# Side-chain changes in a nanobody designed against a RidA family protein

The target is a RidA family protein from Micrococcaceae, and the sequence used here may be only one domain of it. The site is a largely helical surface, bordered by loops, where acidic side chains lie among small and hydrophobic ones. Every structure and outcome below is computed, and none rests on a binding measurement.

Target sequence: MYETSLHPYSEIRIAEGGTAYVSGVLPYKEDGSIDRDFETAPQRILDVLGQRLEGQGMSLQDVIKTTVFVTDISWRDAMNEAYLATFTSPMPTRTIVEVRALPQNSPVEIEAIAWKKENS

Starting nanobody: QVQLVESGGGSVQAGGSLRLSCAASGSISSFRRVGWFRQAPGKEREGVAALSIGGGTTYYANSVKGRFTVSLDNAKNTVYLQMNSLKPEDTALYYCAARNLILTSDGKKVFHYYWGQGTQVTVSA

Predicted structure:
């Protein structure tokens, strides 16, 4: 069975110097389905981003910039609450925009840039 | 310290309407969000409708948009859910909930929910 090497893009790339570029994540549940609930999806998508970073020895604390795509801009307040629960100062920079559609009819998608000093 | 008490549940035929009420014992203005969840047998509890305190932003599950309306009466410390055009799929135990973001003793921030006991809504075909 082939692995992720068949994807047309990388889930994450680390540049020289320790900067990580993280492809957009969706609010995946444990069973692989998309969480569309306004009460849970904002926190879940941040947790998914954190899991993606942990695979590279990084964490949400290393996030410098996020770009958030929503299909309903009223979710901005829900995202604000999730950010307050997830990040501590200094907060990552953020742009949030409303788009017509996202993959798998997801209500939200986040891409991110993170940085962690490389050892030796 | 805050108690939430739901009322207004019951049985109704499809196409009918019900209005749920949730009375709070303390100041509802101290919360960031109040609203309604539901849980049908064998399913996960899901958010139905909610309202941000102060800002007035309302949220609805896609399955109820256009049919349900959440509102708040600050003077009565009461949150309402007007449910119109009810369907059998709306049958569930409906909970009122309020939440805040609190700082724990270890410096972490968590959402803390206060829950009502629930009121049953049954919609027959």
């Amino acid at each position: 069975m082939y692995e992720t090497s068949l994807h047309p893009y990388s889930e994450i790339r680390i540049a020289e110097g320790g900067t990580a570029y993280v492809s957009g994540v969706l609010p995946y549940k444990e069973d692989g389905s998309i969480d569309r609930d306004f009460e849970t999806a904002p926190q879940r998508i941040l947790d998914v981003l954190g899991q993606r970073l942990e695979g590279q020895g990084m964490s949400l604390q290393d996030v410098i910039k996020t770009t958030v795509f929503v299909t309903d801009i009223s979710w901005r307040d829900a995202m604000n609450e999730a950010y307050l629960a997830t990040f501590t100062s200094p907060m990552p920079t953020r742009t949030i925009v409303e788009v017509r559609a996202l993959p798998q009819n997801s209500p939200v998608e986040i891409e991110a840039i993170a940085w962690k000093k490389e050892n030796s | 310290q805050v108690q939430l008490v739901e009322s207004g549940g019951g049985s109704v035929q499809a196409g009918g309407s019900l209005r749920l009420s949730c009375a709070a014992s303390g100041s509802i203005s101290s919360f960031r969000r109040v609203g309604w969840f539901r849980q049908a047998p064998g399913k996960e509890r899901e958010g139905v409708a909610a309202l941000s305190i102060g800002g007035g932003t309302t949220y609805y599950a896609n399955s109820v948009k256009g049919r349900f309306t959440v509102s708040l009466d600050n003077a009565k410390n009461t949150v309402y859910l007007q449910m119109n055009s009810l369907k059998p799929e709306d049958t569930a135990l409906y909970y009122c909930a309020a939440r805040n973001l609190i700082l724990t003793s270890d410096g972490k921030k968590v959402f803390h929910y206060y829950w009502g006991q629930g009121t049953q809504v049954t919609v027959s075909a």

Numbering runs sequentially along each chain and follows no antibody scheme. In the starting model, binder R33 in CDR1 pairs with target E39, while CDR2 covers target F38, S74, D77 and A78. CDR3 reaches target E39 and the stretch from E81 to F87, and the framework adds contacts with target D37, E39 and D72. Each candidate is built on the current lead and compared with it. All changes are in the binder.

## 1. T58L and K108R

Neither T58 in CDR2 nor K108 in CDR3 has a stable contact with the target. Changing them together is predicted to stabilize the complex, and the candidate becomes the current lead. L58 only grazes target S74 and R108 makes no lasting contact, so the contacts do not explain the gain.

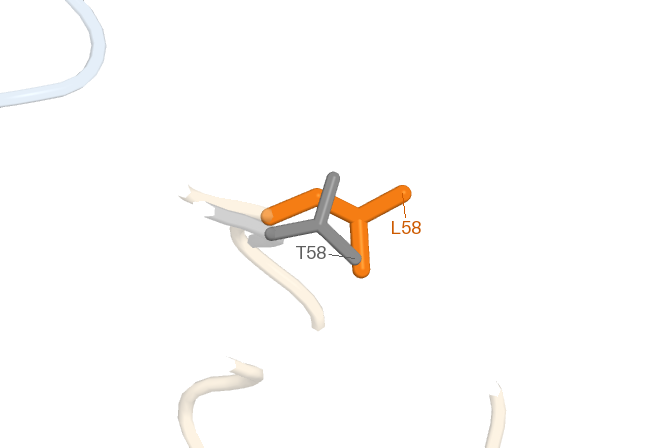
T58L, with no target residue near enough to draw; close-ups show the old side chain in gray, the new one in orange and target residues in blue. Here and below, any dashes link polar atoms that lie close in one sampled model; the text goes by what most predictions agree on, which may be fewer bonds.

## 2. R32K

In the current lead, R32 of CDR1 lies against target E81 and forms a salt bridge with it. With lysine here, the ranking is essentially unchanged, and arginine stays. K32 has no steady contact and binder F111 leaves target A82, but binder R33 gains a salt bridge to E81. This neighbor may compensate for the lost pairing.

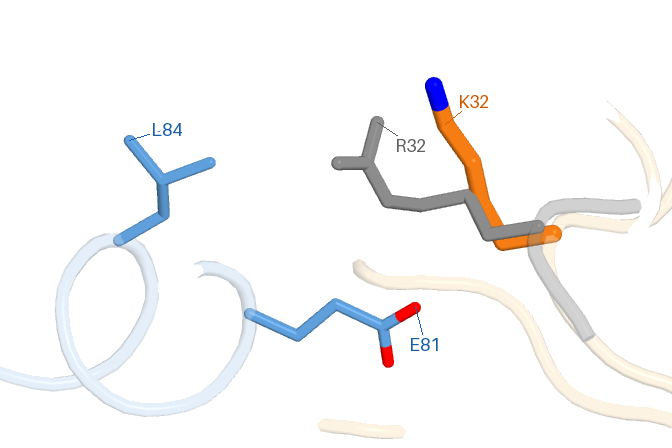
R32K beside target E81 and L84.

## 3. K109Y

K109 in CDR3 donates hydrogen bonds to the backbone of target L84 and F87. With tyrosine in its place, the modelled interaction gets stronger, and the change is carried forward.

Y109 rests against L84, and their backbones share a hydrogen bond. Binder R33 now bridges to target E81, L101 shifts from target A85 to E81, and R108 meets target T88. Packing is lost between binder R32 and target E81, and between F111 and target A82. The ring probably suits the nonpolar leucine, though the wider rearrangement may also contribute.

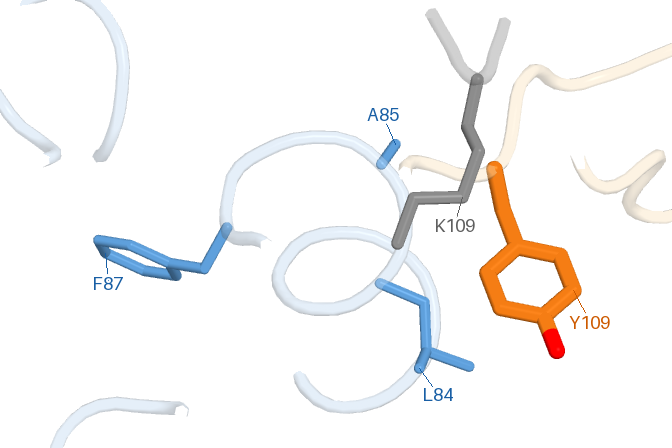
K109Y with target L84, A85 and F87.

## 4. S52N and R99K

S52 in CDR2 just brushes target D77, while R99 in CDR3 forms salt bridges with target E39 and E81. The candidate ranks higher and takes over as the current lead. N52 hydrogen-bonds to D77, K99 preserves the salt bridges, and binder R32 settles back against E81. Asparagine's longer reach is a plausible benefit, but neither change is tested alone.

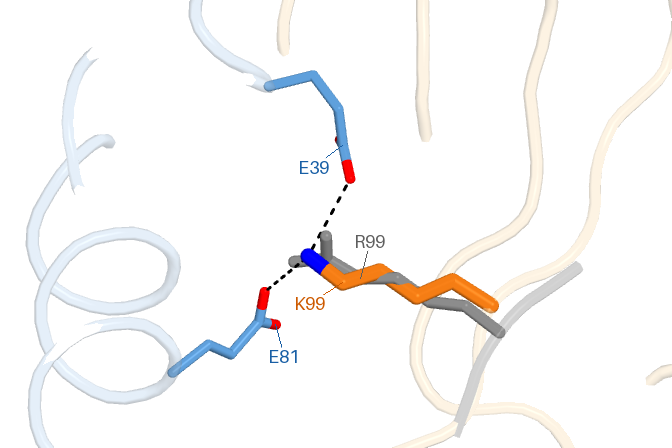
R99K with target E39 and E81.

## 5. R32T and N52S

Binder R32 pairs with target E81, and N52 hydrogen-bonds to target D77. Shortening both is predicted to be harmful, so the current lead stands. T32 still touches E81 but has no charge to offer, and S52 only skims D77 and E81. The lost polar bonds probably outweigh new packing between binder Y59 and target S74.

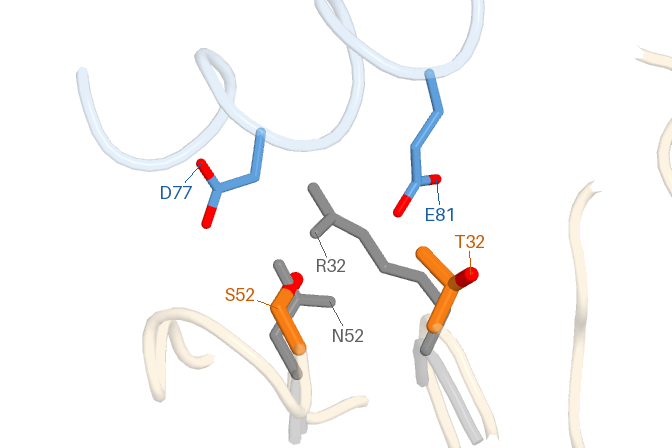
R32T and N52S near target D77 and E81.

## 6. N52Y and Y109R

N52 donates a hydrogen bond to target D77, and Y109 holds target L84 through both backbone and side chain. The calculation strongly disfavors this candidate, and it is dropped.

Y52 leans on target F38, D77 and E81 without the hydrogen bond, while R109 scarcely reaches L84 and A85. Despite some new packing elsewhere, binder R33, G47 and A50 lose their links to target E81, D37 and F38, respectively. A bulky ring at 52 may displace the binder, although the weakened hold on L84 could matter as much.

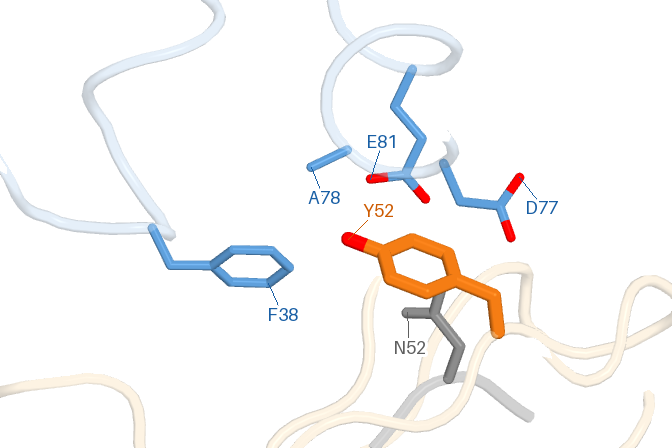
N52Y among target F38, D77, A78 and E81.

## 7. R32V and N100D

R32 forms a salt bridge with target E81, whereas N100 in CDR3 has no persistent target contact. The modelled interaction gets weaker, and neither change is kept. V32 retains only packing with E81, and D100 remains out of contact. Removing a positive charge while adding a negative one probably suits this acidic surface poorly.

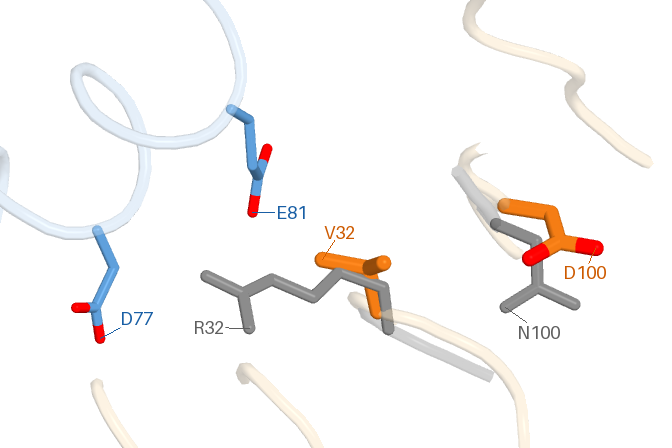
R32V and N100D, shown with target D77 and E81.

## 8. R32L and N52H

The outgoing residues bond to target acids, R32 to E81 and N52 to D77. This pair of changes is predicted to destabilize the complex substantially and is discarded. L32 and H52 touch the same acids without forming polar bonds, and binder Y113 stops packing against target E39. Mere contact seems a poor substitute for bonding to a carboxylate.

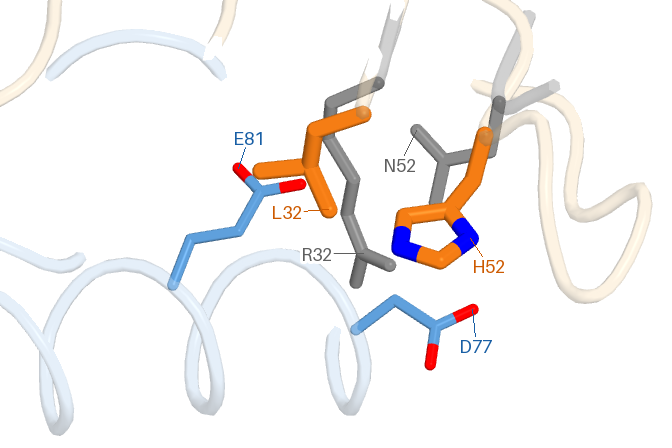
R32L and N52H next to target D77 and E81.

## 9. R32Y and Y113K

R32 pairs with target E81, while Y113 in CDR3 lies against target E39 and hydrogen-bonds to it. The candidate ranks far lower, leaving the current lead in place.

The new contacts look reasonable: Y32 hydrogen-bonds to E81, and K113 forms a salt bridge with E39. However, the ring packing on E39 is gone, binder N52 releases target D77, and Y59 loses its links to target S74 and W75. The cost may lie partly in this loosening of CDR2.

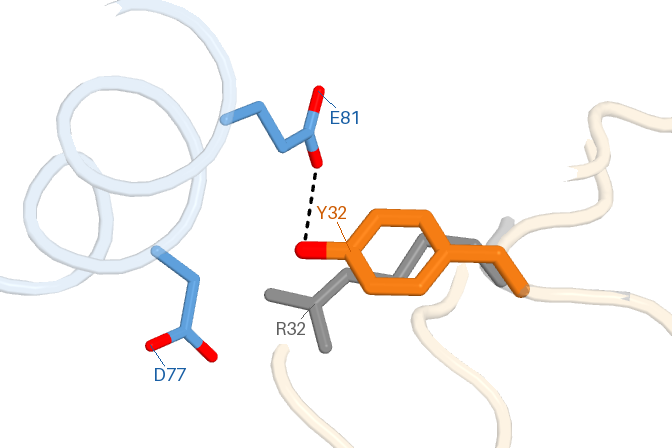
R32Y with target D77 and E81.

## 10. R33H

R33 in CDR1 forms salt bridges with target E39 and E81. Histidine here is predicted to be very harmful and is not adopted. H33 makes only glancing contact with E81, and binder N52 loses its hydrogen bond to target D77. Histidine is shorter and mostly neutral, so this single change suggests that the position needs reach and positive charge.

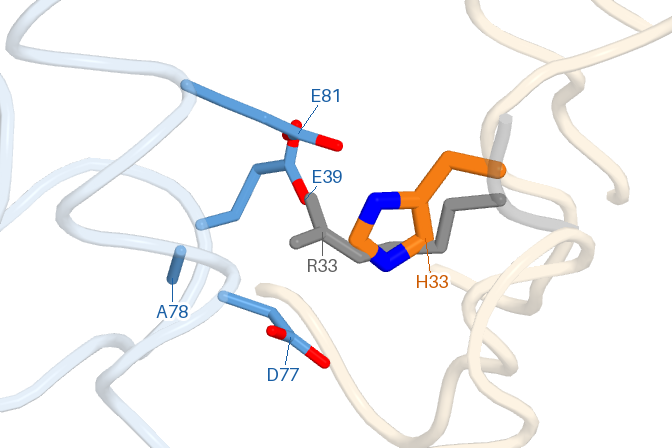
R33H amid target E39, D77, A78 and E81.

## 11. K99L and Y109I

K99 pairs with target E39 and E81, and Y109 sits against target L84. The modelled interaction becomes much weaker, and both original residues stay. I109 keeps the packing and backbone hydrogen bond with L84, whereas L99 hardly reaches E81. The missing salt bridges are the likelier cause, though isoleucine may share in the loss.

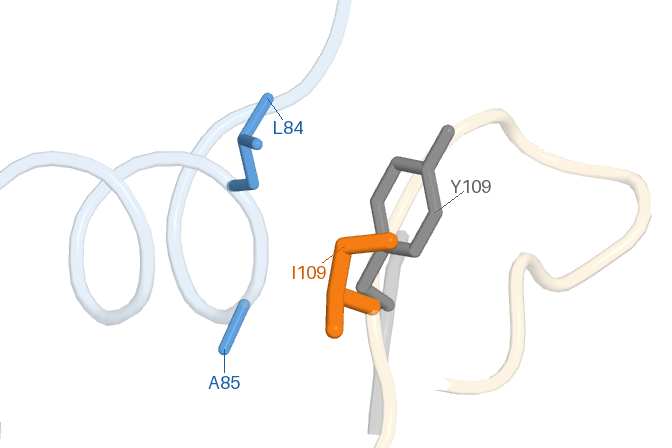
Y109I beside target L84 and A85.

## 12. K99R and Y109H

These changes also replace the lysine bridging target E39 and E81 and the tyrosine on target L84. The calculation disfavors the candidate, and it goes no further.

R99 keeps the salt bridges, and H109 keeps the L84 contacts while adding a side-chain hydrogen bond to that residue's backbone. Elsewhere, binder R32 loses its packing with E81 and N52 its bond to target D77. These indirect losses may explain more than the local contacts do.

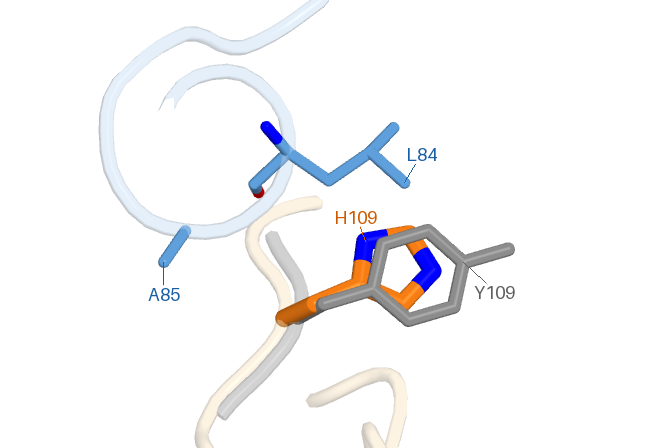
Y109H with target L84 and A85.

## 13. R32K and Y113R

R32 is salt-bridged to target E81, and Y113 offers target E39 a ring and a hydrogen bond. Together the changes are predicted to destabilize the complex, so the current lead is retained. K32 touches E81 without pairing, and R113 bridges to E39 without the ring's packing. Since R32K alone is harmless in an earlier model, suspicion falls on Y113R, although the background differs.

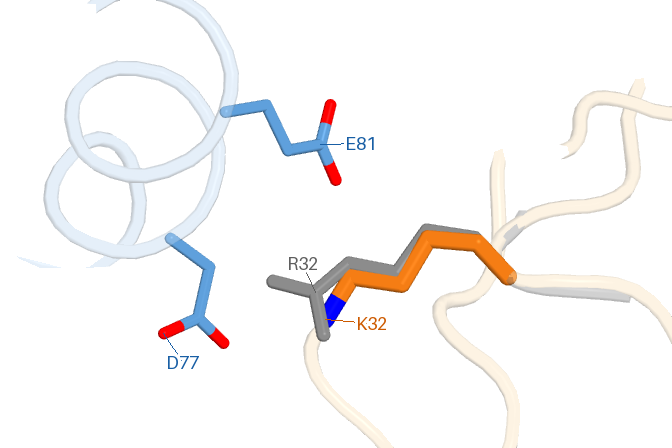
R32K near target D77 and E81.

## 14. Y59Q

Y59 in CDR2 nestles among target F38, W75 and A78 and hydrogen-bonds to the backbone of S74 and A78. The glutamine variant ranks much lower and is set aside. Q59 still meets F38 and W75 but loses A78 and the hydrogen bonds. Binder N52 also loses its bond to target D77, while L101 and Y113 lose packing with target E81 and E39. A flexible, polar side chain probably fills this hydrophobic patch less well than a ring.

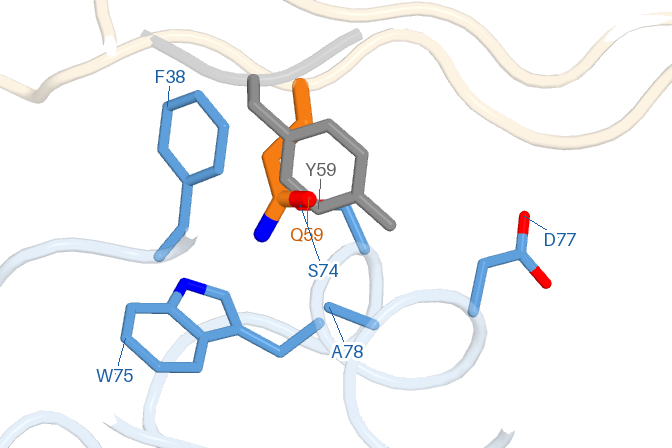
Y59Q among target F38, S74, W75, D77 and A78.

## 15. R33N and K99H

Both R33 and K99 form salt bridges with target E39 and E81. Replacing them is predicted to be severely harmful, and the changes are not kept. N33 and H99 each hydrogen-bond to E81, but neither engages E39. Binder N52 and Y59 also lose their links to target D77 and W75, respectively. Neutral hydrogen bonds appear unable to replace charge pairing here.

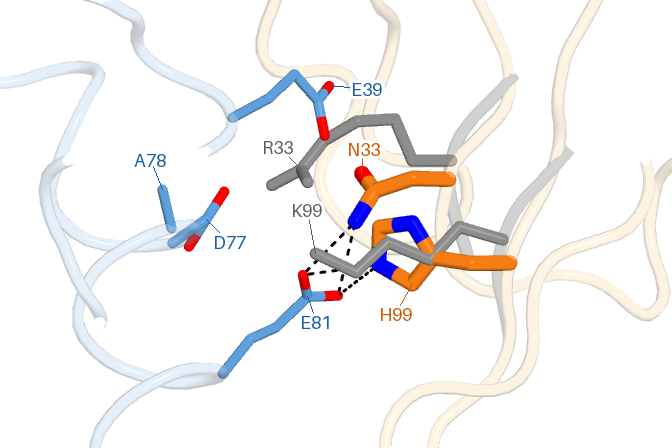
K99H and R33N with target E39, D77, A78 and E81.

## 16. Y59F and H112Q

Y59 contacts target F38, W75 and A78 and bonds to the backbone of S74 and A78, while H112 in CDR3 has no steady contact. The calculation favors this candidate, which becomes the current lead.

F59 stays against F38 and A78 without the hydrogen bonds or the W75 contact, and Q112 remains off the target. Binder N52 switches its hydrogen bond from target D77 to E81, and T57 gains packing with D77. Taken with Y59Q, this suggests that the ring matters more than the hydroxyl, but the gain cannot be assigned to either change alone.

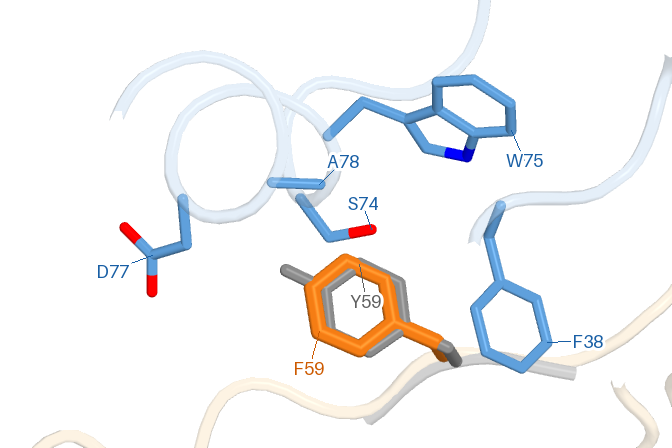
Y59F with target F38, S74, W75, D77 and A78.

## 17. R33Y and L101F

R33 bridges target E39 and E81, and L101 in CDR3 rests against E81. The candidate ranks far lower and is abandoned. The binder cannot be placed with confidence, so no new contacts can be described. Losing the charge at 33 would fit the earlier results, but the effect of F101 is unknown.

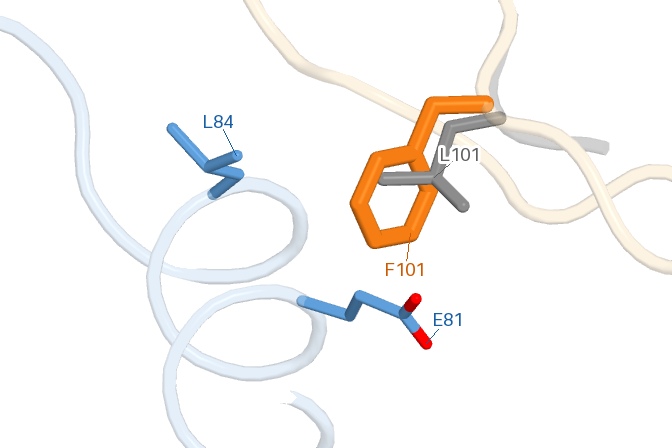
L101F near target E81 and L84.

## 18. D106S and Y109P

D106 in CDR3 lightly touches target T88, and Y109 lies against target L84 with a hydrogen bond between their backbones. The modelled interaction weakens, and the current lead is kept. S106 has no stable contact, P109 only brushes L84 and A85, and binder L101 and R108 leave target E81 and T88. Proline lacks a backbone NH and restricts loop shape, which may explain the loosening, though D106S could contribute.

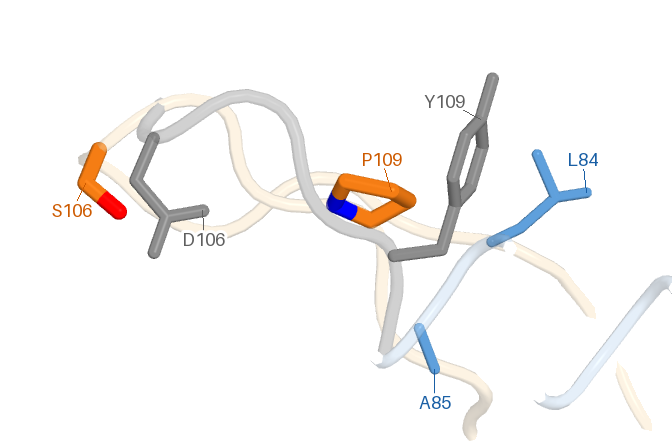
Y109P and D106S, shown with target L84 and A85.

## The best design and what the target wants

Candidate 16 is the best overall, carrying S52N, T58L, Y59F, R99K, K108R, K109Y and H112Q. It ranks far higher than the starting nanobody, and its interface is predicted with confidence.

Final nanobody: QVQLVESGGGSVQAGGSLRLSCAASGSISSFRRVGWFRQAPGKEREGVAALNIGGGTLFYANSVKGRFTVSLDNAKNTVYLQMNSLKPEDTALYYCAAKNLILTSDGRYVFQYYWGQGTQVTVSA

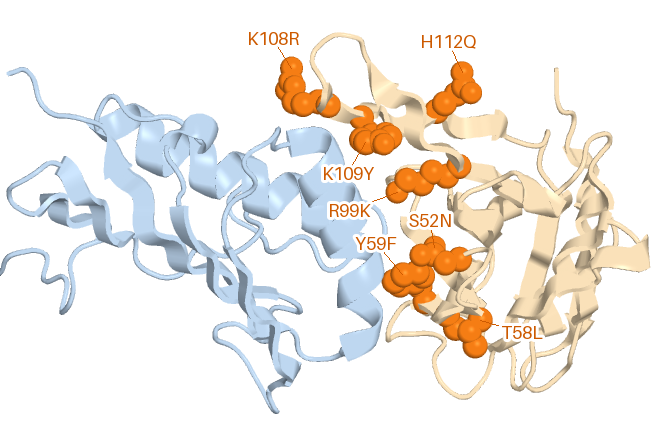
The whole final complex, with the target in pale blue, the binder in pale orange and side chains that differ from the start as orange spheres.

The predictions favor long, positively charged side chains at binder positions 33 and 99, where they engage target E39 and E81. Around this center, they favor arginine at 32 and asparagine at 52 facing E81, and tyrosine at 113 against E39. The evidence for these surrounding positions comes mostly from paired changes, and lysine at 32 is tolerated in one background.

On the nonpolar patches, the calculations favor aromatic rings: phenylalanine or tyrosine at binder 59 against target F38 and A78, and tyrosine at 109 against target L84, with its backbone hydrogen bond intact. Binder T57, F111 and the framework contacts also support the modelled interface but are never varied.

The predictions argue against neutral residues at 33 or 99 and glutamine at 59. More tentatively, they disfavor bulky rings at 52, proline at 109, and trading the ring at 113 for a positive charge. Even on this acidic target, they favor a new local bond only when the rest of the interface stays well seated.